The target is a DUF1934 domain-containing protein from Streptococcus sanguinis.

Target sequence: MAKIKIISLDDTDNIIIQIGDKKLEAMISVALYNLKEGEEYDAELTFYMFGDFKLQLAANERYDITHIENYSYAITGKMIDSETIDVGFSISSEWLADYSYLVGQYVTCKLDRLEVNFL

Starting antibody Fv, numbered sequentially along each chain: VH: EVQLVQSGAEVKKPGESLKISCKGSGYLGKNFWLGWVRQMPGKGLEWMGDILLYNSKTTYSEKFKVQVTISADKSISTAYLQWSSLKASDTAMYYCARIAFDYRRGTRTRLYYWGQGTLVTVSS VL: DIVMTQTPLSLSVTPGQPASISCRSSQSLLLSSGDTYLHWYLQKPGQSPQLLIYKVSNRKSGVPDRFSGSGSGTDFTLKISRVEAEDVGVYYCSQGSDPPFTFGQGTKVEIK

Predicted structure:
Amino acid sequence: MAKIKIISLDDTDNIIIQIGDKKLEAMISVALYNLKEGEEYDAELTFYMFGDFKLQLAANERYDITHIENYSYAITGKMIDSETIDVGFSISSEWLADYSYLVGQYVTCKLDRLEVNFL
Amino acid sequence: EVQLVQSGAEVKKPGESLKISCKGSGYLGKNFWLGWVRQMPGKGLEWMGDILLYNSKTTYSEKFKVQVTISADKSISTAYLQWSSLKASDTAMYYCARIAFDYRRGTRTRLYYWGQGTLVTVSS
Amino acid sequence: DIVMTQTPLSLSVTPGQPASISCRSSQSLLLSSGDTYLHWYLQKPGQSPQLLIYKVSNRKSGVPDRFSGSGSGTDFTLKISRVEAEDVGVYYCSQGSDPPFTFGQGTKVEIK
Repeated sequence: MAKIKIISLDDTDNIIIQIGDKKLEAMISVALYNLKEGEEYDAELTFYMFGDFKLQLAANERYDITHIENYSYAITGKMIDSETIDVGFSISSEWLADYSYLVGQYVTCKLDRLEVNFL
Repeated sequence: EVQLVQSGAEVKKPGESLKISCKGSGYLGKNFWLGWVRQMPGKGLEWMGDILLYNSKTTYSEKFKVQVTISADKSISTAYLQWSSLKASDTAMYYCARIAFDYRRGTRTRLYYWGQGTLVTVSS
Repeated sequence: DIVMTQTPLSLSVTPGQPASISCRSSQSLLLSSGDTYLHWYLQKPGQSPQLLIYKVSNRKSGVPDRFSGSGSGTDFTLKISRVEAEDVGVYYCSQGSDPPFTFGQGTKVEIK
């Protein structure tokens, strides 16, 4: 879960959120209640992969999230459990399951689509 | 956007049961709205109902509410349309479609990505 | 339920000429949010319907700019500035402002 502020909504699955000092474009995967621009929520940040997923040790111990294109990002952070990378906020995914041996390490990957769940 | 793939054409007799499917492929995973639309031969389009795969929340048109059952299996990204007892008047093309949702108003807005259709023929 | 009424139900057009299809709703489609969920679909022969125009006037990505939508309240129009052979099929207007979704009867467009 991460605390986010909704910056922009329209009548699609597209959302722009603010978390800390970062603005991120993402796709709403599910929302179980109505959402309002400008309001804060506890939300689950996840990702989806269209292609092969690779998780590698990071060269430096840092937190970073950098926009590539569309909903795709490059991230660097600490793998804090078998499903979660901390990049200053938590991003969770089942795609991390095969990399449990990297828990406790700083890792880097490309994610194809950043997603937000409002449960 | 990703493909919606429907089950194959069906030829049935009145009184038989039928369950047809609509599977989202690719990144659709587990959390989207799917709707069902009927097109009778030579006729227009009729919305039948829809379902949110995540929790199986279902909405029906009053016309179809007692005639069909809409269900889902989110683990395989699949929605179903089911009849317990077919009639000849059920002969039609059945489409599934992904529904755009306005999260600000909590309402469905349009059908924007359609499956290929499933032709159901009911004859004696 | 909102009744959607299309006119004409059939249209035969010389290639290169304009075409216009009217759609009327039984009640206003304008919401308090300012949105109007009036959409146009094209079903080409032997194909599934496909979204053409959404929210009155917005073309879906990949739709040629010879297609345009206009209107407000209860009266809406789809225009094709220059009809091409690939434009044949049945055009449906639809509303998503008030459940359930409802469709017009369809307008069949043919080349003569």

Every structure here is computed rather than measured, so read each effect on binding as a prediction.

## Heavy R110->S

Problem: Heavy R110, in CDR-H3, only grazes target D11 and T12. What happens with R110->S?

Solution: The mutation is predicted to impair binding, and the parent sequence, our best so far, stays. The model cannot place the mutant reliably, but losing a positive charge near an aspartate may matter.

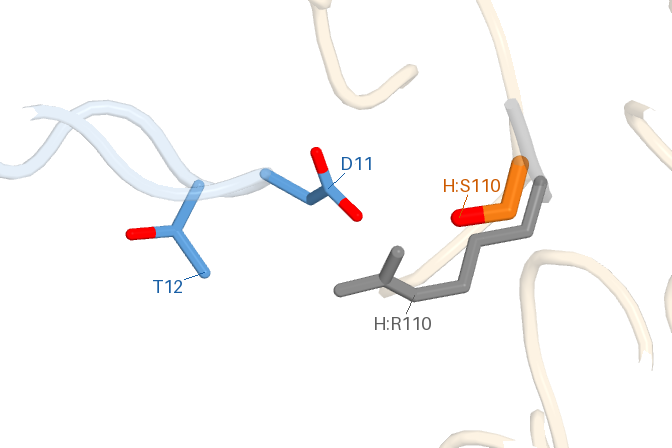
Heavy R110->S near target D11 and T12, with the old side chain gray, the new one orange and target residues blue. Dashes in these pictures mark polar contacts in a single prediction; a bond that most other predictions lack is treated as absent in the text.

## Heavy R104->S

Problem: Heavy R104, also in CDR-H3, lies against target L9 and D10. How does R104->S fare?

Solution: It underperforms in silico and is dropped. No dependable pose emerges; serine presumably lacks the reach and charge that suit this acidic loop.

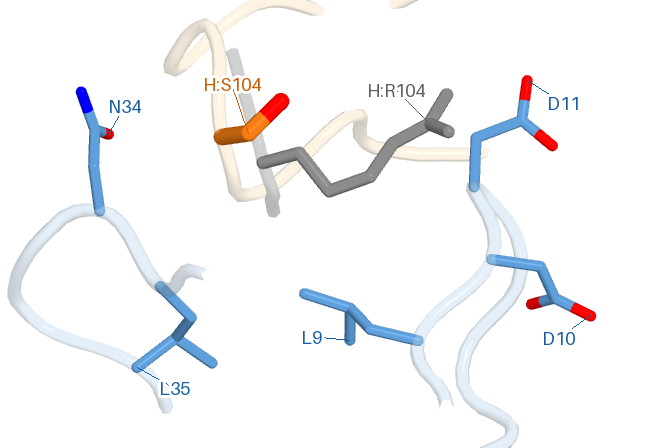
Heavy R104->S with target L9, D10, D11, N34 and L35.

## Heavy Y54->L

Problem: In CDR-H2, heavy Y54 rests on the hydrophobic target residues V30, L32 and L119. What does Y54->L do?

Solution: This mutant is less likely to bind, by the model, so tyrosine stays. Its placement is uncertain, but leucine may cover the patch less well than a broad ring.

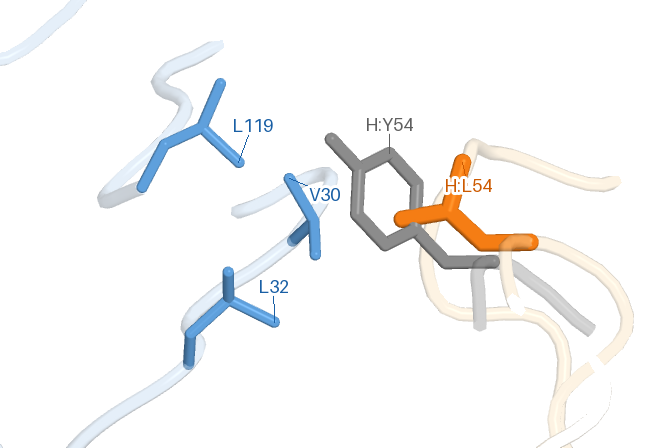
Heavy Y54->L beside target V30, L32 and L119.

## Heavy N55->T

Problem: Neighboring heavy N55 just brushes target L32. What follows from N55->T?

Solution: The change is computed to be unfavorable and is set aside. With no trustworthy pose, the contacts offer no explanation.

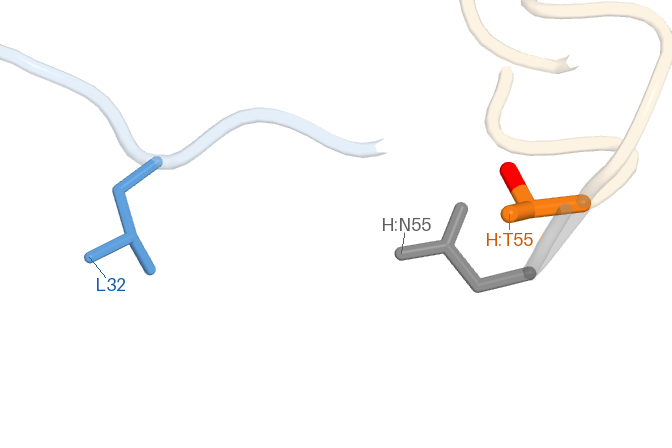
Heavy N55->T next to target L32.

## Heavy Y54->M

Problem: Heavy Y54->M swaps the ring on target V30, L32 and L119 for a flexible chain. What do you expect?

Solution: The mutant is predicted to bind more weakly and is discarded. Its pose is unresolved, but together with leucine it suggests that hydrophobicity alone cannot replace tyrosine.

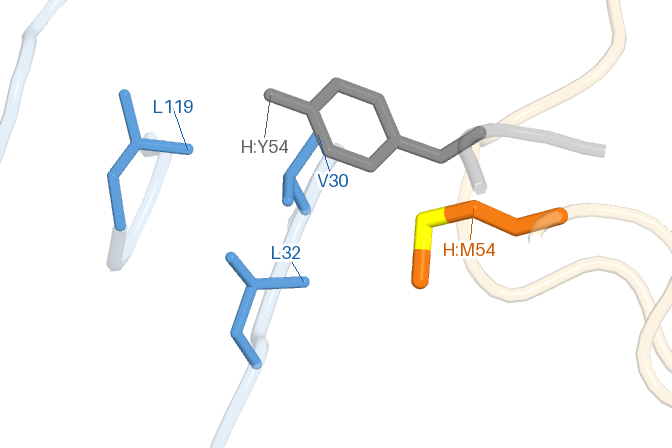
Heavy Y54->M with target V30, L32 and L119.

## Heavy R110->Y

Problem: Heavy R110->Y puts a ring where arginine skims target D11 and T12. How does it compare?

Solution: It underperforms in silico, and arginine remains. No clear pose results. Small and large neutral replacements both fall short, which points toward a role for charge.

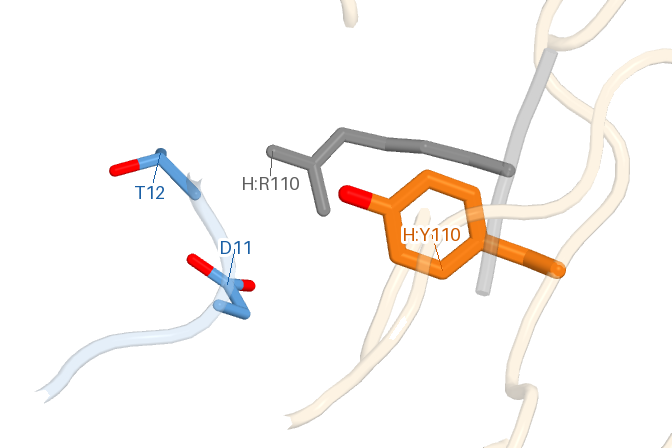
Heavy R110->Y near target D11 and T12.

## Heavy N55->Q

Problem: Heavy N55->Q lengthens the amide side chain at the edge of target L32. Does one extra carbon matter?

Solution: It is predicted to impair binding and is not kept. The geometry is again uncertain; perhaps asparagine suits the loop's shape better than glutamine or threonine.

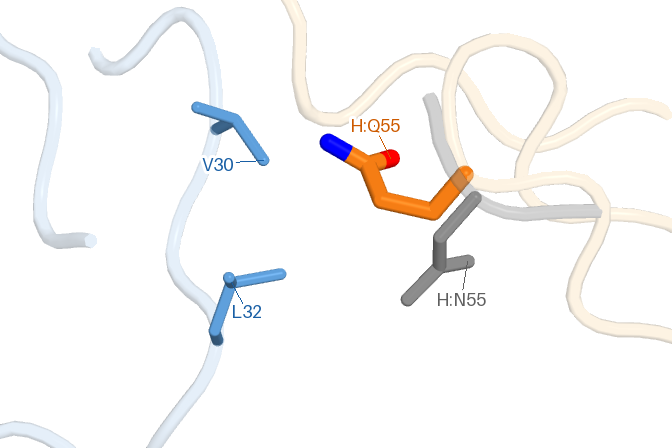
Heavy N55->Q, laid onto the parent's pose, near target V30 and L32.

## Heavy L28->F

Problem: Heavy L28, in CDR-H1, makes no lasting contact with the target. What comes of L28->F?

Solution: The mutant is far more likely to bind, by the model, and becomes the parent sequence. Heavy F28 merely grazes target R113. Meanwhile heavy Y27 stops packing against target Y48 and R113, and heavy Y103 loses its hydrogen bond to target D13. These contacts do not explain the gain, though the ring might steady its own loop.

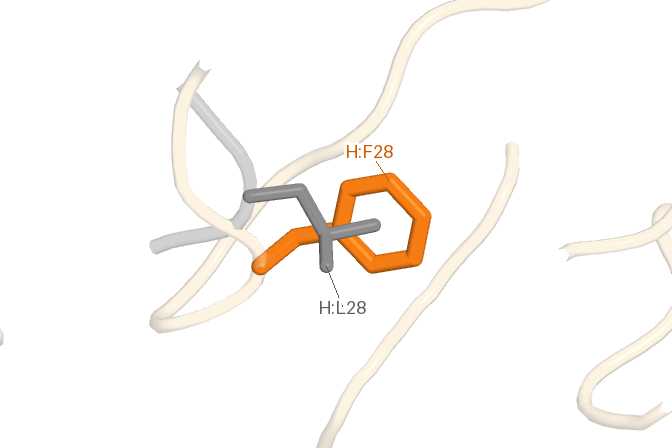
Heavy L28->F, with no target residue close enough to draw.

## Heavy R104->K

Problem: Heavy R104 now lies along target L9, D10 and D11. What does the conservative mutation R104->K do?

Solution: It is computed to be strongly unfavorable, so arginine stays. The mutant has no reliable pose. Charge alone seems insufficient, and both lysine and serine lack arginine's long reach and flat guanidinium group.

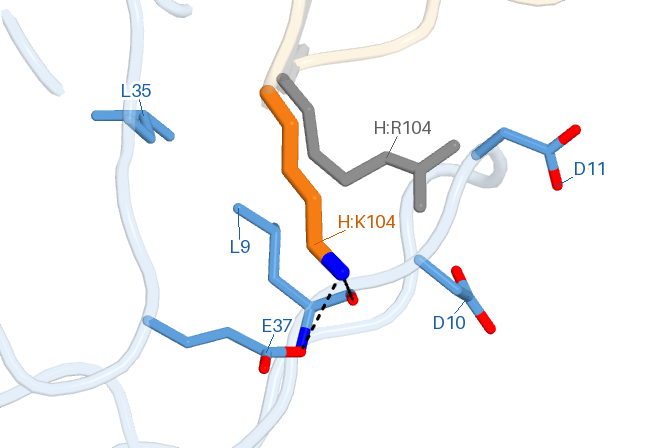
Heavy R104->K with target L9, D10, D11, L35 and E37.

## Heavy Y54->E and light Y37->W

Problem: Heavy Y54 covers target V30, L32 and L119, while light Y37, in CDR-L1, touches and hydrogen-bonds to target D11. What if heavy Y54->E and light Y37->W come together?

Solution: The pair is predicted to bind much more weakly and is dropped. The model settles on no pose. A carboxylate on a hydrophobic patch is plausibly costly, and tryptophan may crowd its site, but the effects cannot be separated.

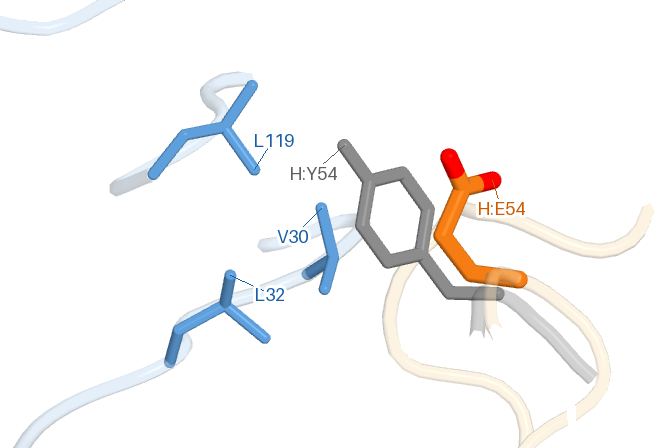
Heavy Y54->E, laid onto the parent's pose, beside target V30, L32 and L119.

## Heavy K30->F and Y103->L

Problem: Heavy K30, in CDR-H1, forms a salt bridge with target E94. Heavy Y103, in CDR-H3, nestles among target D13, I28, A31 and L35, sharing a backbone hydrogen bond with the last. How do K30->F and Y103->L fare?

Solution: This mutant greatly underperforms in silico, and neither mutation is kept. Its contacts cannot be read with confidence. Losing the charge, the well-seated ring or both could be responsible.

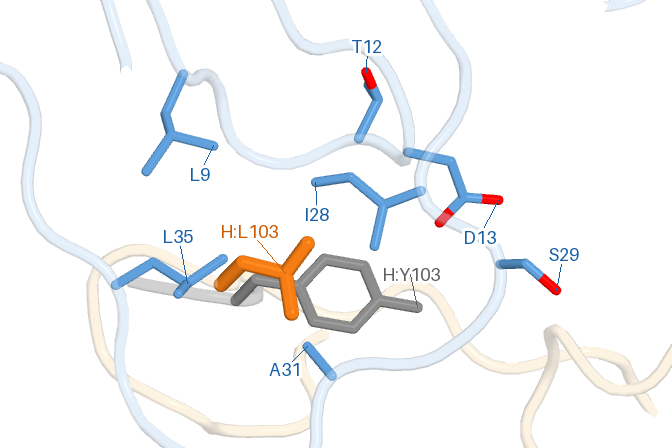
Heavy Y103->L among target residues including D13, I28, A31 and L35.

## Heavy G106->M

Problem: Heavy G106, in CDR-H3, hydrogen-bonds to target N34 through its backbone. What happens when G106->M adds a side chain?

Solution: The mutation is predicted to improve binding and joins the parent sequence. Methionine lies across target A31, L32, Y33 and N34, probably covering surface that glycine leaves exposed. Heavy Y27 also trades a backbone hydrogen bond to target R113 for packing against target Y48, R113 and E115.

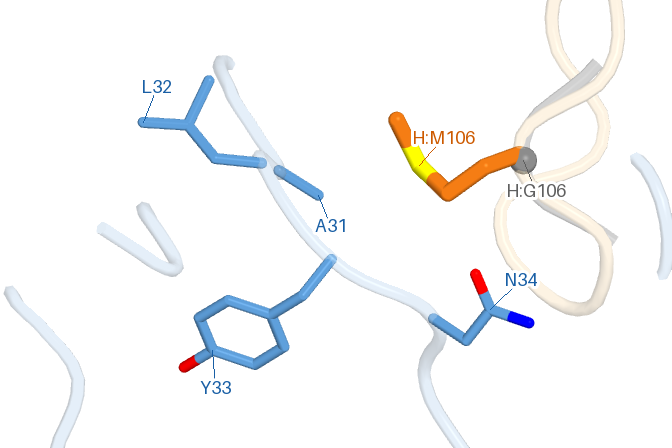
Heavy G106->M with target A31, L32, Y33 and N34.

## Heavy Y27->L

Problem: Heavy Y27, in CDR-H1, sits against target Y48, F50, R113 and E115, with a backbone hydrogen bond to Y48. What is the effect of Y27->L?

Solution: Predicted binding is about unchanged, and the parent sequence stays. Leucine retains only the packing against target F50, suggesting that tyrosine's other contacts add little on balance.

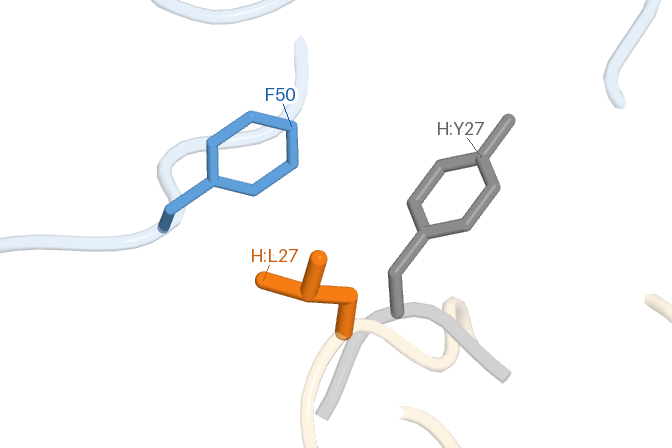
Heavy Y27->L beside target F50, with the parent laid onto the new pose.

## Heavy N31->K

Problem: Heavy N31, in CDR-H1, leans on target V30. Where does N31->K lead?

Solution: The mutant is less likely to bind, by the model, and is set aside. Lysine only skims target S29, V30, T46 and N117. Packing is also lost between heavy Y27 and target E115, and between heavy R104 and target D11. A long charged chain seems a poor partner for valine.

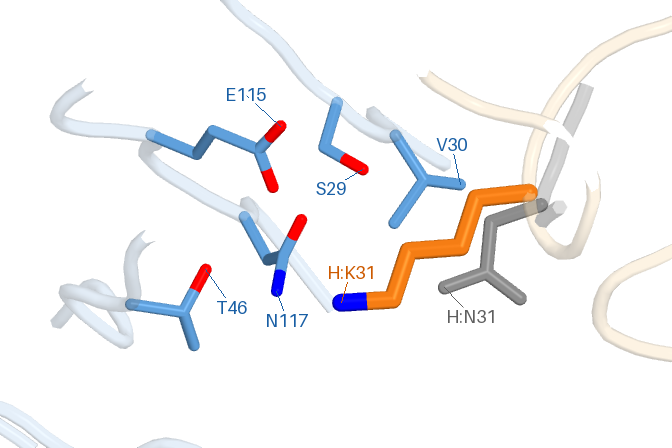
Heavy N31->K near target S29, V30, T46, E115 and N117.

## Heavy R105->Y and M106->N

Problem: In CDR-H3, heavy R105 brushes target N34, and heavy M106 spans target A31 through N34. What do R105->Y and M106->N do together?

Solution: They are computed to be highly unfavorable and are discarded. Both new residues merely graze target N34. Light K55 gains packing against target D11, while light Y37 loses its hydrogen bond there. Lost methionine packing is a likely cause, though removing arginine may contribute.

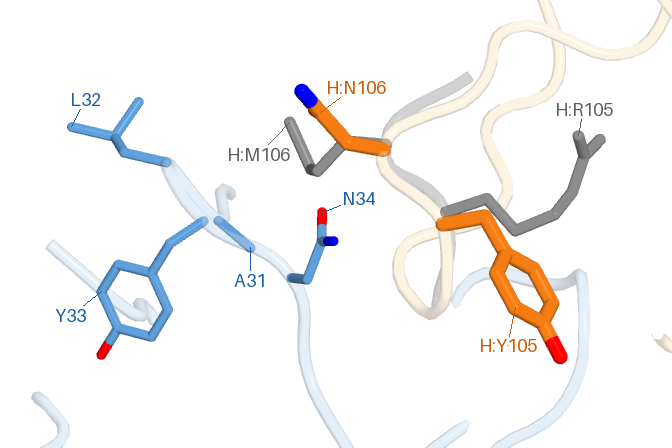
Heavy R105->Y and M106->N with target A31, L32, Y33 and N34.

## Heavy N31->F and L52->N

Problem: Heavy N31 contacts target V30, and heavy L52, in CDR-H2, lightly touches target L32. What do you predict for N31->F with L52->N?

Solution: The mutant outperforms the parent sequence in silico and replaces it. Heavy F31 packs against target V30 and L32, while heavy N52 has no persistent target contact. Heavy K30 and F31 both gain backbone hydrogen bonds with target S29, and light K55 gains packing against target D11.

In exchange, heavy G26 loses its hydrogen bond to target Y48, heavy K30 its salt bridge to target E94, and heavy Y54 its contact with target L119. Phenylalanine plausibly suits this hydrophobic patch better than asparagine or lysine, but neither mutation is tested alone.

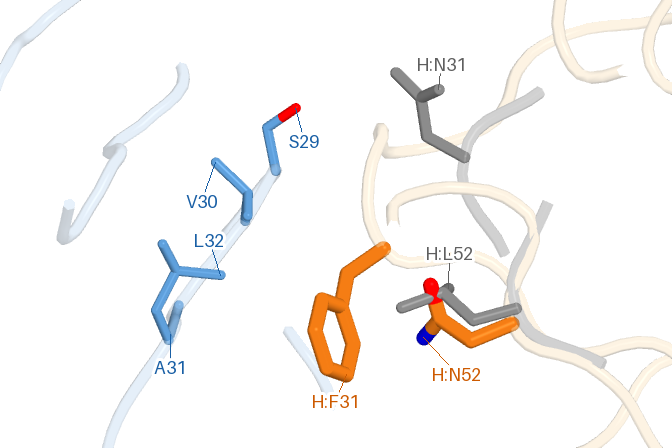
Heavy N31->F and L52->N near target S29 through L32, with the parent laid onto the new pose.

## Heavy K30->R and light Y37->A

Problem: Heavy K30 hydrogen-bonds through its backbone to target S29, and light Y37 touches and hydrogen-bonds to target D11. What results from heavy K30->R with light Y37->A?

Solution: The mutant is predicted to bind more tightly, and both mutations are kept. Heavy R30 preserves the backbone bonds, adding a salt bridge to target E44 and a hydrogen bond to target N117. Light A37 makes no lasting target contact, but salt bridges appear from heavy R110 to target D11 and from heavy R98 to target D13. Arginine's reach may help, as may the room left by alanine; the credit cannot be divided.

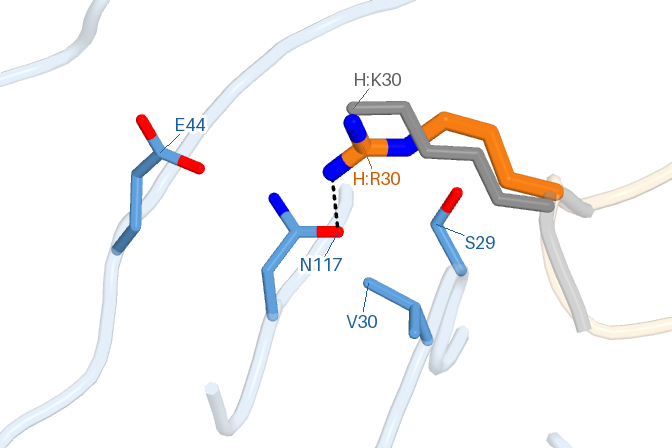
Heavy K30->R with target S29, V30, E44 and N117.

## What the predictions favor

The best design carries heavy L28->F, K30->R, N31->F, L52->N and G106->M, plus light Y37->A. It far outperforms the start in silico, and its interface is modeled with confidence.

Final sequence: VH: EVQLVQSGAEVKKPGESLKISCKGSGYFGRFFWLGWVRQMPGKGLEWMGDINLYNSKTTYSEKFKVQVTISADKSISTAYLQWSSLKASDTAMYYCARIAFDYRRMTRTRLYYWGQGTLVTVSS VL: DIVMTQTPLSLSVTPGQPASISCRSSQSLLLSSGDTALHWYLQKPGQSPQLLIYKVSNRKSGVPDRFSGSGSGTDFTLKISRVEAEDVGVYYCSQGSDPPFTFGQGTKVEIK

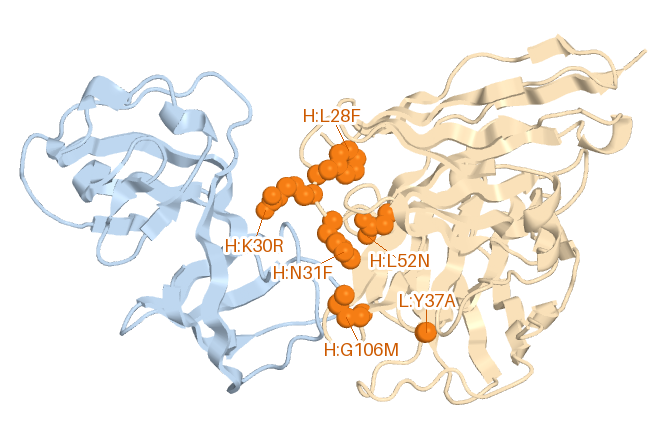
The final complex, with the target pale blue, the binder pale orange and side chains that differ from the start as orange spheres.

Around the target's acidic loop, D10 through D13, the predictions favor positive side chains: heavy R98, R104 and R110, with light K55. At heavy 104, even lysine is a poor substitute. Light D35 remains close to target D11, a possible repulsion left untested.

Along target I28 through L35, they favor large aromatic or hydrophobic residues: heavy F31, Y54, Y103 and M106. Nearby, the backbone of heavy 30 and 31 pairs with target S29, and heavy R30 reaches target E44 and N117. Heavy 27 accepts tyrosine or leucine against target F50, while heavy 28 favors phenylalanine despite scant contact.

The predictions argue against removing arginine at heavy 104 or 110, giving up the ring at heavy 54, placing lysine at heavy 31, or exchanging heavy N55 for threonine or glutamine. Shrinking heavy Y103 or making heavy M106 polar also looks risky, although that evidence comes from paired mutations.